Student: The target is a NADAR domain-containing protein from Spirochaetota: MEIIKFYYEYEAYGWLSNYHSCDFTLDGCHWSSTEHYYQAQKTLDPDYREIIRLAATPDEAKQLGNSPKCQIRPDWNIHRVVAMRSAIQAKFTQNPELMELLLETGNTELVENSMRDYYWGCGADGSGRSMLGLLLMHLRVELRRGR

The starting design is a 79-residue minibinder: MSEIEEIKKAIKEAIKNEGYAILLPKEVREESEKELEKVGSPEELLKLFKEMYERTKDKVIKIAIEDFIDFVKFFKKNQ

Computed backbone of the complex, before any changes:
Amino acid sequence: MEIIKFYYEYEAYGWLSNYHSCDFTLDGCHWSSTEHYYQAQKTLDPDYREIIRLAATPDEAKQLGNSPKCQIRPDWNIHRVVAMRSAIQAKFTQNPELMELLLETGNTELVENSMRDYYWGCGADGSGRSMLGLLLMHLRVELRRGR
Amino acid sequence: MSEIEEIKKAIKEAIKNEGYAILLPKEVREESEKELEKVGSPEELLKLFKEMYERTKDKVIKIAIEDFIDFVKFFKKNQ
Repeated sequence: MEIIKFYYEYEAYGWLSNYHSCDFTLDGCHWSSTEHYYQAQKTLDPDYREIIRLAATPDEAKQLGNSPKCQIRPDWNIHRVVAMRSAIQAKFTQNPELMELLLETGNTELVENSMRDYYWGCGADGSGRSMLGLLLMHLRVELRRGR
Repeated sequence: MSEIEEIKKAIKEAIKNEGYAILLPKEVREESEKELEKVGSPEELLKLFKEMYERTKDKVIKIAIEDFIDFVKFFKKNQ
């Protein structure tokens, strides 16, 4: 079985990373990366969401979303899937060059090769749930049908 | 709205969203909505999800159930 493992945005498949710099519109706002959008959805505080949205880098957005100042919404444990799915759909549908790259991966398994993240990535020992890869592969199927 | 109804509303919305809808077969989503209507408390809901977790062999469905269990527990802790 073929596997594409991605992680750093500067690597060959780095355009799959949430840190990949890309422009899209979602919820009536402009976003600089899927990481910005994901982190902003952690809270219902509109002022703090705006601070995250305007962060200079995806890393800054992540730091803001992980801050004790970020008041985590009560349904985050189930909303994070909703947020991630919405973000990647906007990214790939609004950037045709990225959509083409995603479709060109065919039926290859996509896995975020994160040593620390056991929910979105594979974790250090490969036992992670790999939810980001799962959502990307399902989006790929949806986009193929819509062509 | 009561605590259990807030929890049910959030789960129903999440199940219908493309994030979970793409992960869960339509049959599973429809059955889950029906079972949710029968539940009157967070404790009953946790019991339902734990039973569903043990019955399914599908790893993706198990992940969704774990997310729902964690949500109910988090909501109760912050009530």

How does it sit?

Tutor: The structures and effects here all come from prediction, with no binding measured. Binder helices 1, 2 and 5 gather around the target's helical stretch from N77 to R85. Helix 2 also reaches target L134, L135, H138 and E142, while helix 5 meets target loops at P74, D75, Y119 and R129. Each round is compared with the best design so far, the reference.

Student: Binder E66 forms a salt bridge with target R129. Binder D67 forms one with target R80, and also hydrogen-bonds to and packs against target Y119. True or false: E66D+D67L is predicted to outperform the reference.

Tutor: False, it falls far behind, with no reliable placement on the target. Leucine can make neither polar bond and aspartate has less reach than glutamate, but this round cannot separate the two mutations.

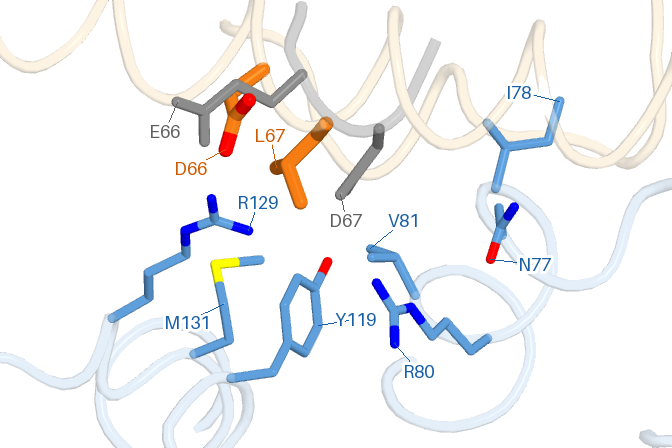
E66D+D67L laid onto the earlier pose near target R80, Y119 and R129, with old side chains gray, new ones orange and target residues blue. In every panel, a dashed line is a polar contact in that particular model; the discussion ignores those that don't recur across predictions.

Student: Would you expect E66T, replacing only the partner of target R129, to loosen the binder's hold?

Tutor: No, the predicted hold is about the same. Threonine hardly reaches R129, so that salt bridge seems dispensable. The reference keeps E66.

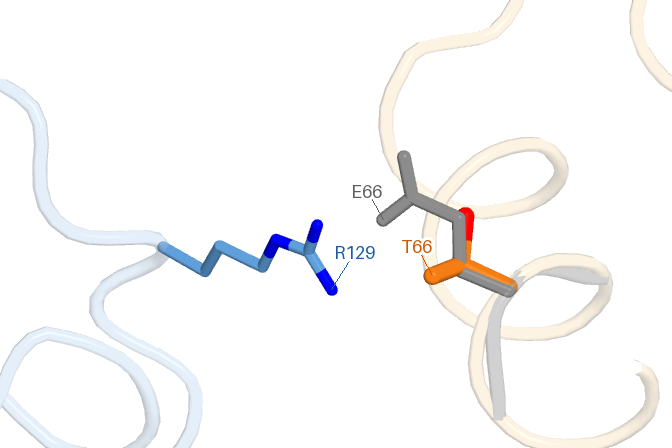
E66T beside target R129.

Student: Would E66L, at that same salt bridge, tighten or loosen the grip?

Tutor: Loosen it, in the model. Leucine rests against target R129, and binder D67 loses its bridge to target R80. Since threonine is tolerated, the trouble may be a larger hydrophobic group disturbing its neighbour.

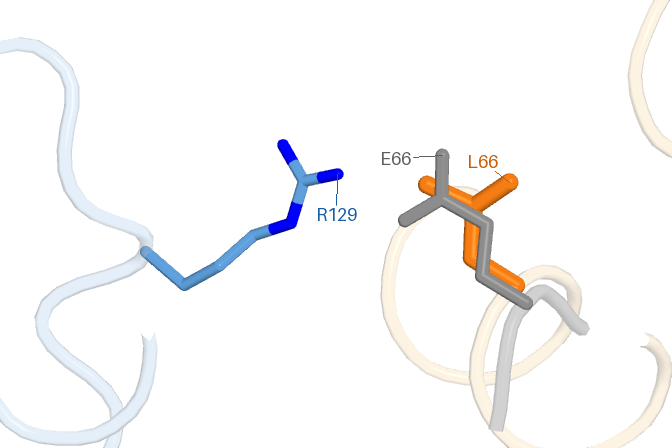
E66L beside target R129.

Student: Binder E18, in helix 2, packs against target R85 and pairs with its charge. True or false: E18P should outperform the reference.

Tutor: True, it is predicted to bind better and becomes the reference. Proline still lies against R85 without the salt bridge, though binder L23 loses touch with target L135. Proline often suits the start of a helix, and may steady the backbone here.

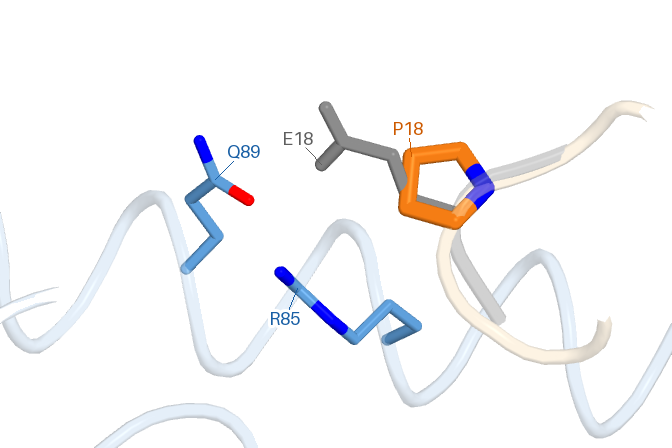
E18P near target R85 and Q89.

Student: Would you expect P18G, removing the ring that lies on target R85, to loosen the hold?

Tutor: Yes, the computed hold weakens, so P18 stays. Glycine only grazes target V82 and R85, and binder N17 leaves V82, although binder L23 gains target L135 and H138. Flexibility and lost packing probably both cost something.

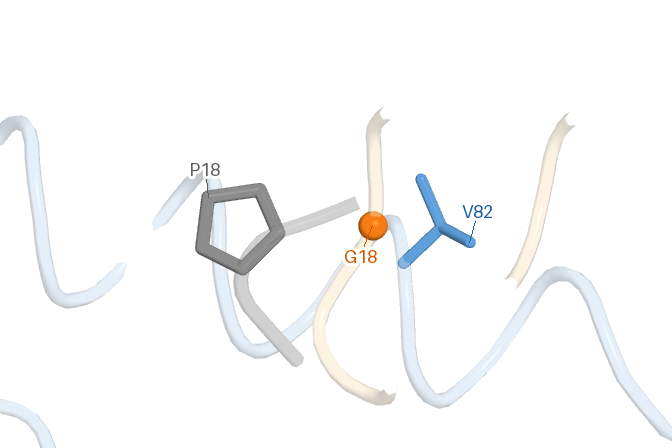
P18G near target V82, with the old binder laid onto the new pose.

Student: In helix 5, binder F68 packs against target I78, and binder F75 against target P74. Would F68D+F75I tighten or loosen the grip?

Tutor: The prediction is a far looser grip. D68 scarcely meets I78, and I75 finds no lasting partner. Binder A14 and Y20 also leave I78 as the contacts shift. A charge beside that hydrophobic side chain is a plausible cause, but either mutation could contribute.

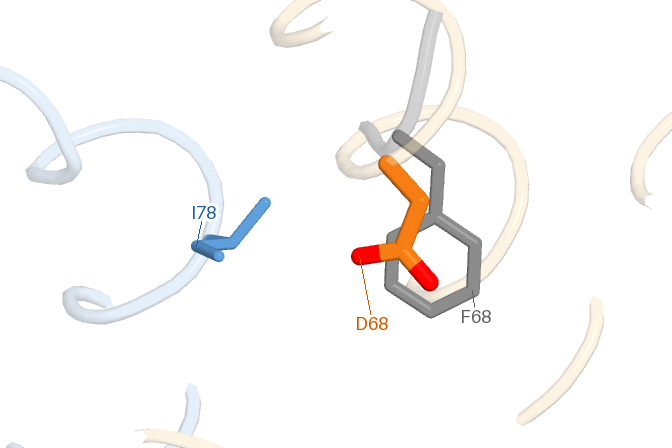
F68D beside target I78.

Student: Binder P18 rests on target R85, and binder F74 on target P74. True or false: P18E+F74V would outperform the reference in the model.

Tutor: False, it does far worse. The salt bridge to R85 returns, but V74 merely brushes target N77, and binder F75 loses target P74. Giving up the helpful proline probably explains part of this, and thinner aromatic cover on P74 may explain the rest.

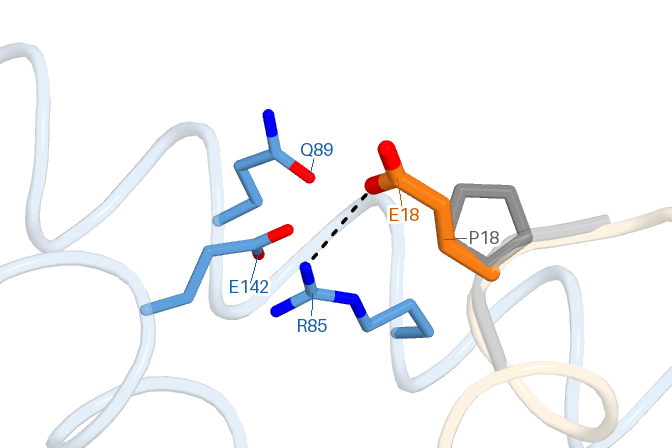
P18E near target R85, Q89 and E142.

Student: Would you expect F68Y, adding a hydroxyl to the ring against target I78, to loosen the hold?

Tutor: Yes, the predicted loss is large. Tyrosine still touches I78, but binder Y20 slides from target I78 and V81 to V82, and binder P18 leaves target R85. This spot may not accommodate a polar group, which would fit the aspartate result too.

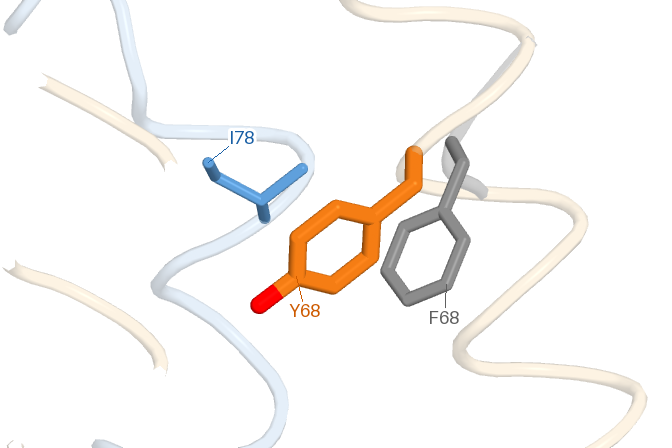
F68Y beside target I78.

Student: Binder E3, in helix 1, has no stable target contact, while binder I22 now packs against target R85 and H138. Would E3L+I22M tighten or loosen the grip?

Tutor: Tighten it, by prediction, and both mutations join P18 in the reference. M22 packs against H138 and hydrogen-bonds to it through the backbone, while binder L23 gains target L135 and H138. L3 still has no partner. Flexible, unbranched methionine may let helix 2 settle better, though neither mutation is tested alone.

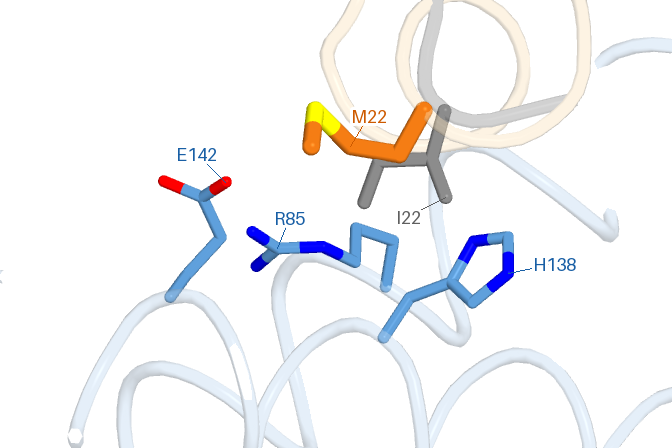
I22M near target R85, H138 and E142.

Student: Binder G19, in helix 2, only skims target V81, R85 and L135. True or false: G19D is expected to outperform the reference.

Tutor: False, it is far worse. Aspartate touches and hydrogen-bonds to target S86, but binder P18 loses target R85 and binder Y20 loses target I78 and V81. Glycine probably permits a close approach that a side chain obstructs.

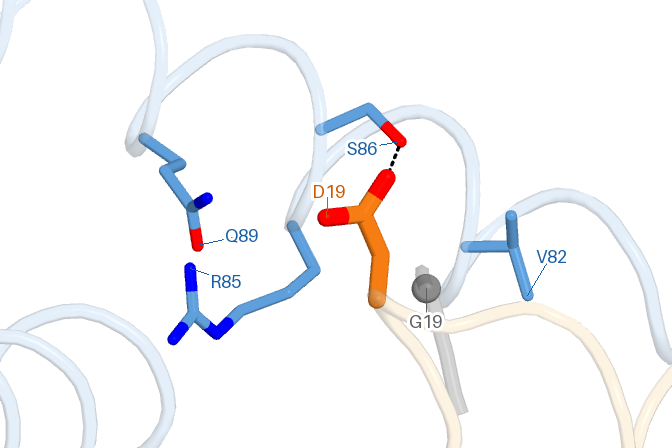
G19D near target V82, R85, S86 and Q89, with the old binder laid onto the new pose.

Student: Binder F71 sits against target P74, D75 and I78. Would you expect F71Y to loosen the hold?

Tutor: Yes, the modelled hold loosens. Tyrosine keeps all three partners. Farther away, binder M22 loses its backbone hydrogen bond, and binder L23 trades target L135 and H138 for M131. The local contacts do not explain the loss.

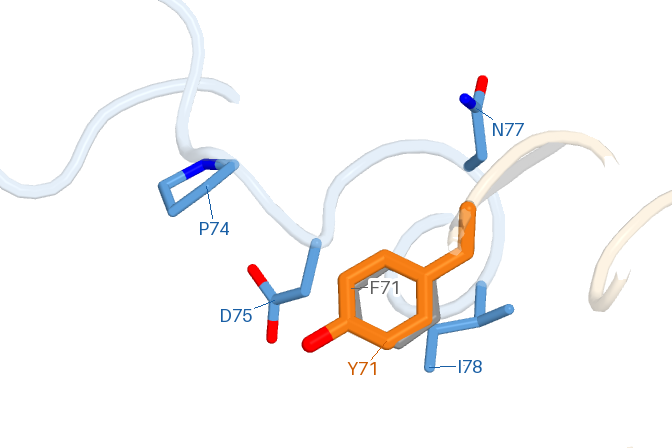
F71Y among target P74, D75, N77 and I78.

Student: Binder G19 lies lightly by target V81, R85 and L135, and binder F74 packs against target P74. Would G19A+F74Y tighten or loosen the grip?

Tutor: Loosen it greatly, the prediction says. Alanine meets target V82 and R85, while Y74 hardly touches P74. Binder P18, Y20 and D70 lose their contacts with target R85, I78 and N77, respectively. The resemblance to G19D suggests crowding at position 19, though F74Y could share the blame.

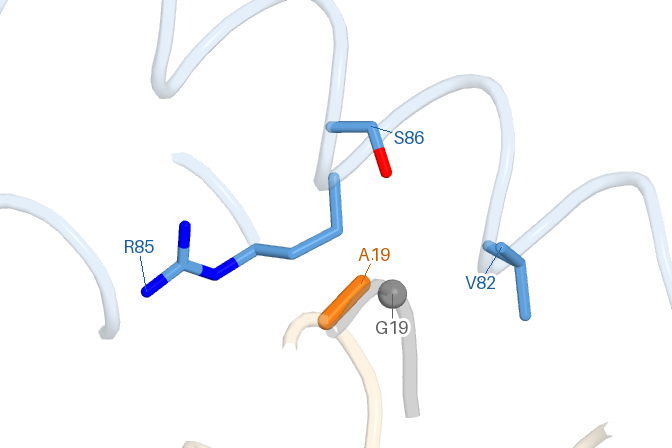
G19A near target V82, R85 and S86, with the old binder laid onto the new pose.

Student: Binder F71 and F74 both touch target P74, and F71 also meets target D75 and I78. True or false: F71Y+F74Y is predicted to outperform the reference.

Tutor: False, it underperforms, as F71Y does alone. Both rings keep their partners, so the contacts offer no clear cause. F74Y seems to add little harm here, which points further toward G19A in the previous round.

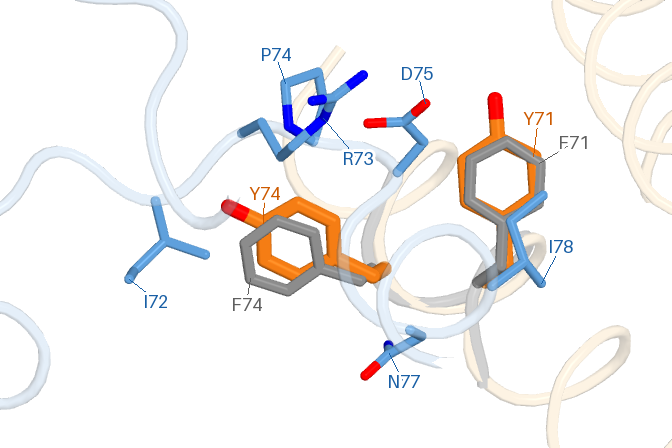
F71Y+F74Y near target P74, D75, N77 and I78.

Student: Binder D67 bonds with target R80 and Y119. Would you expect D67N to loosen the hold?

Tutor: Yes, the predicted drop is large, and no dependable binding arrangement emerges. Asparagine is nearly the same size and can still hydrogen-bond, so the negative charge facing R80 is probably what matters.

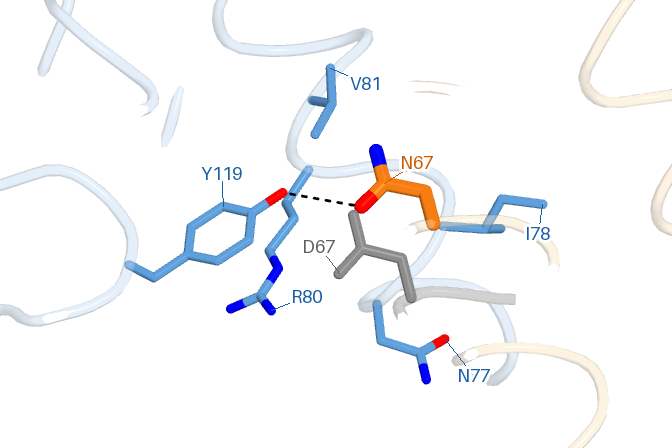
D67N near target R80, V81 and Y119.

Student: Binder K59, in helix 5, makes no consistent target contact. Would K59R tighten or loosen the grip?

Tutor: Neither, likely: the prediction is about level, and K59 stays. Arginine hydrogen-bonds to the backbone of target G128 and R129 and lies against R129. Bonds at this edge may only replace bonds to water.

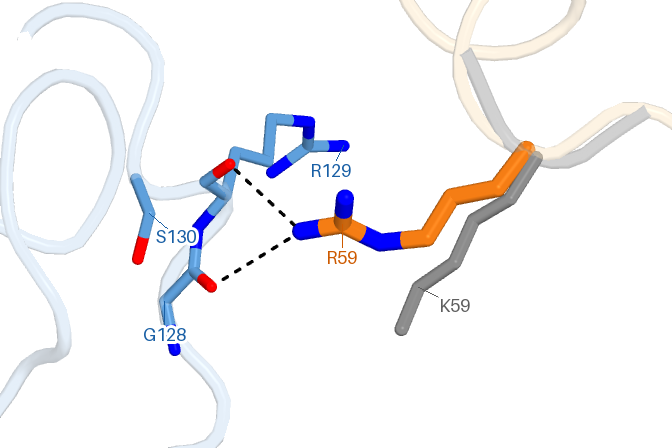
K59R near target G128, R129 and S130.

Student: Binder A10, in helix 1, just grazes target I78, and binder K59 has no regular partner. True or false: A10T+K59R would outperform the reference in the model.

Tutor: False, the two roughly tie, and the reference stands. Threonine packs against target D75 and I78, and arginine again bonds to the backbone of target R129. These peripheral contacts apparently add little.

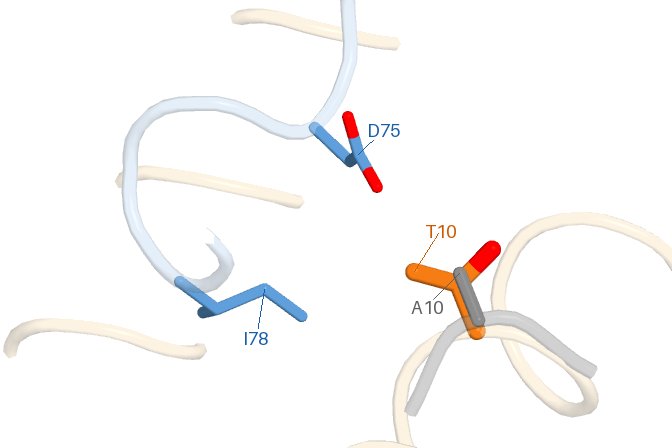
A10T near target D75 and I78.

Student: Binder A14, also in helix 1, packs against target I78. Would you expect A14Q to loosen the hold?

Tutor: Yes, it is computed to loosen. Glutamine keeps I78, hydrogen-bonds to target D75 and H79, and packs against H79. But binder P18 leaves target R85, binder Y20 leaves I78, and binder D70 loses its backbone bond with target N77. The longer side chain seems to push the binder out of position.

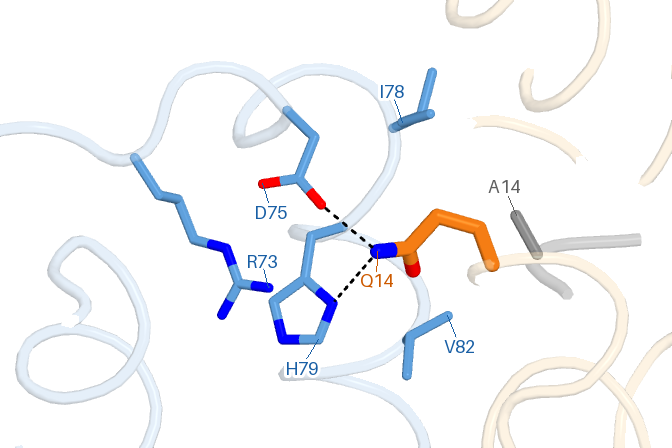
A14Q near target D75, I78, H79 and V82.

Student: Binder N17, in the loop before helix 2, rests on target V82, and binder D67 engages target R80 and Y119. Would N17D+D67P tighten or loosen the grip?

Tutor: The expected grip is far looser, and the binder finds no convincing position. Losing the charge at 67 is the likely cause, although N17D also puts a charge beside a hydrophobic valine.

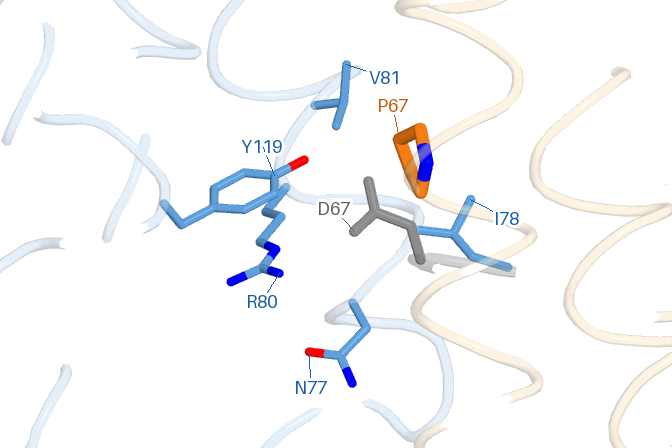
D67P near target R80, V81 and Y119.

Student: True or false: D67P alone, replacing that partner of target R80 and Y119, is predicted to outperform the reference.

Tutor: False, it is far worse, again without a trustworthy placement. So D67P suffices for the loss, and the effect of N17D remains unknown. Proline removes the charge, as leucine and asparagine do, and may also bend helix 5.

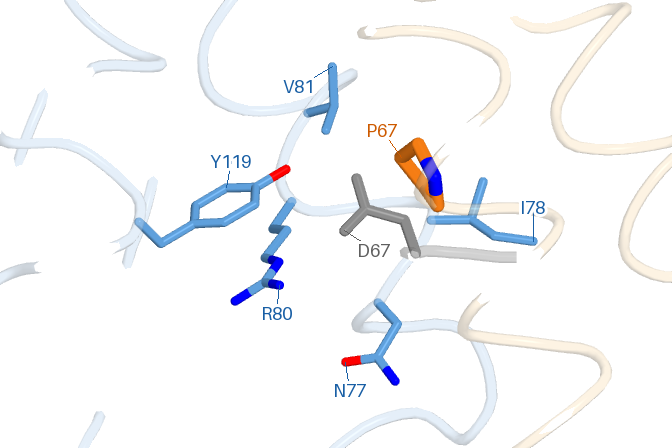
D67P beside target N77, R80 and Y119.

Student: Which design comes out best overall?

Tutor: The one carrying E3L+E18P+I22M, with a confidently modelled interface and far better predicted binding than the start: MSLIEEIKKAIKEAIKNPGYAMLLPKEVREESEKELEKVGSPEELLKLFKEMYERTKDKVIKIAIEDFIDFVKFFKKNQ

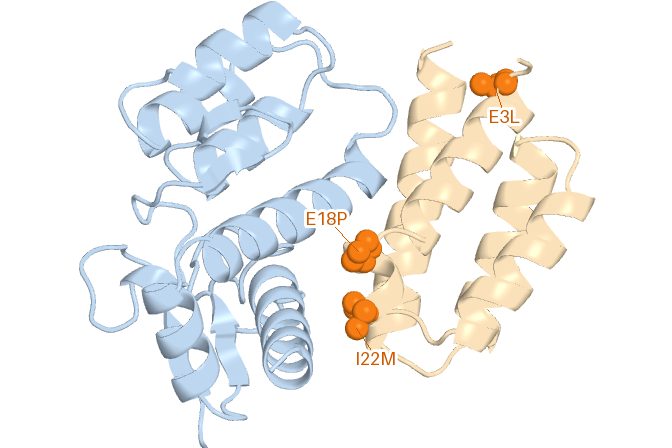
The final complex, with the target pale blue, the binder pale orange and side chains that differ from the start as orange spheres.

Student: What does this target want from a binder?

Tutor: The predictions favor aspartate at binder position 67, facing target R80 and Y119; every variant replacing it loses a reliable fit. They favor phenylalanine at 68 and 71 around target I78, where even tyrosine costs something. Keeping F74 and F75 against target P74 also looks prudent, though those positions only change alongside others.

In helix 2, they favor proline at 18 against target R85, glycine at 19, and Y20 left seated on target I78 and V81. Methionine at 22, which arrives together with L3, meets target H138, while binder L23 covers target L135 and H138. Position 14 does better as alanine than glutamine.

They argue against extra bulk at 14 or 19, polar groups at 68 or 71, and leucine at 66, although threonine is tolerated there. New contacts from 10 and 59 bring no clear gain, and a new hydrogen bond is a poor trade when it displaces the packing around target I78, V81 and R85.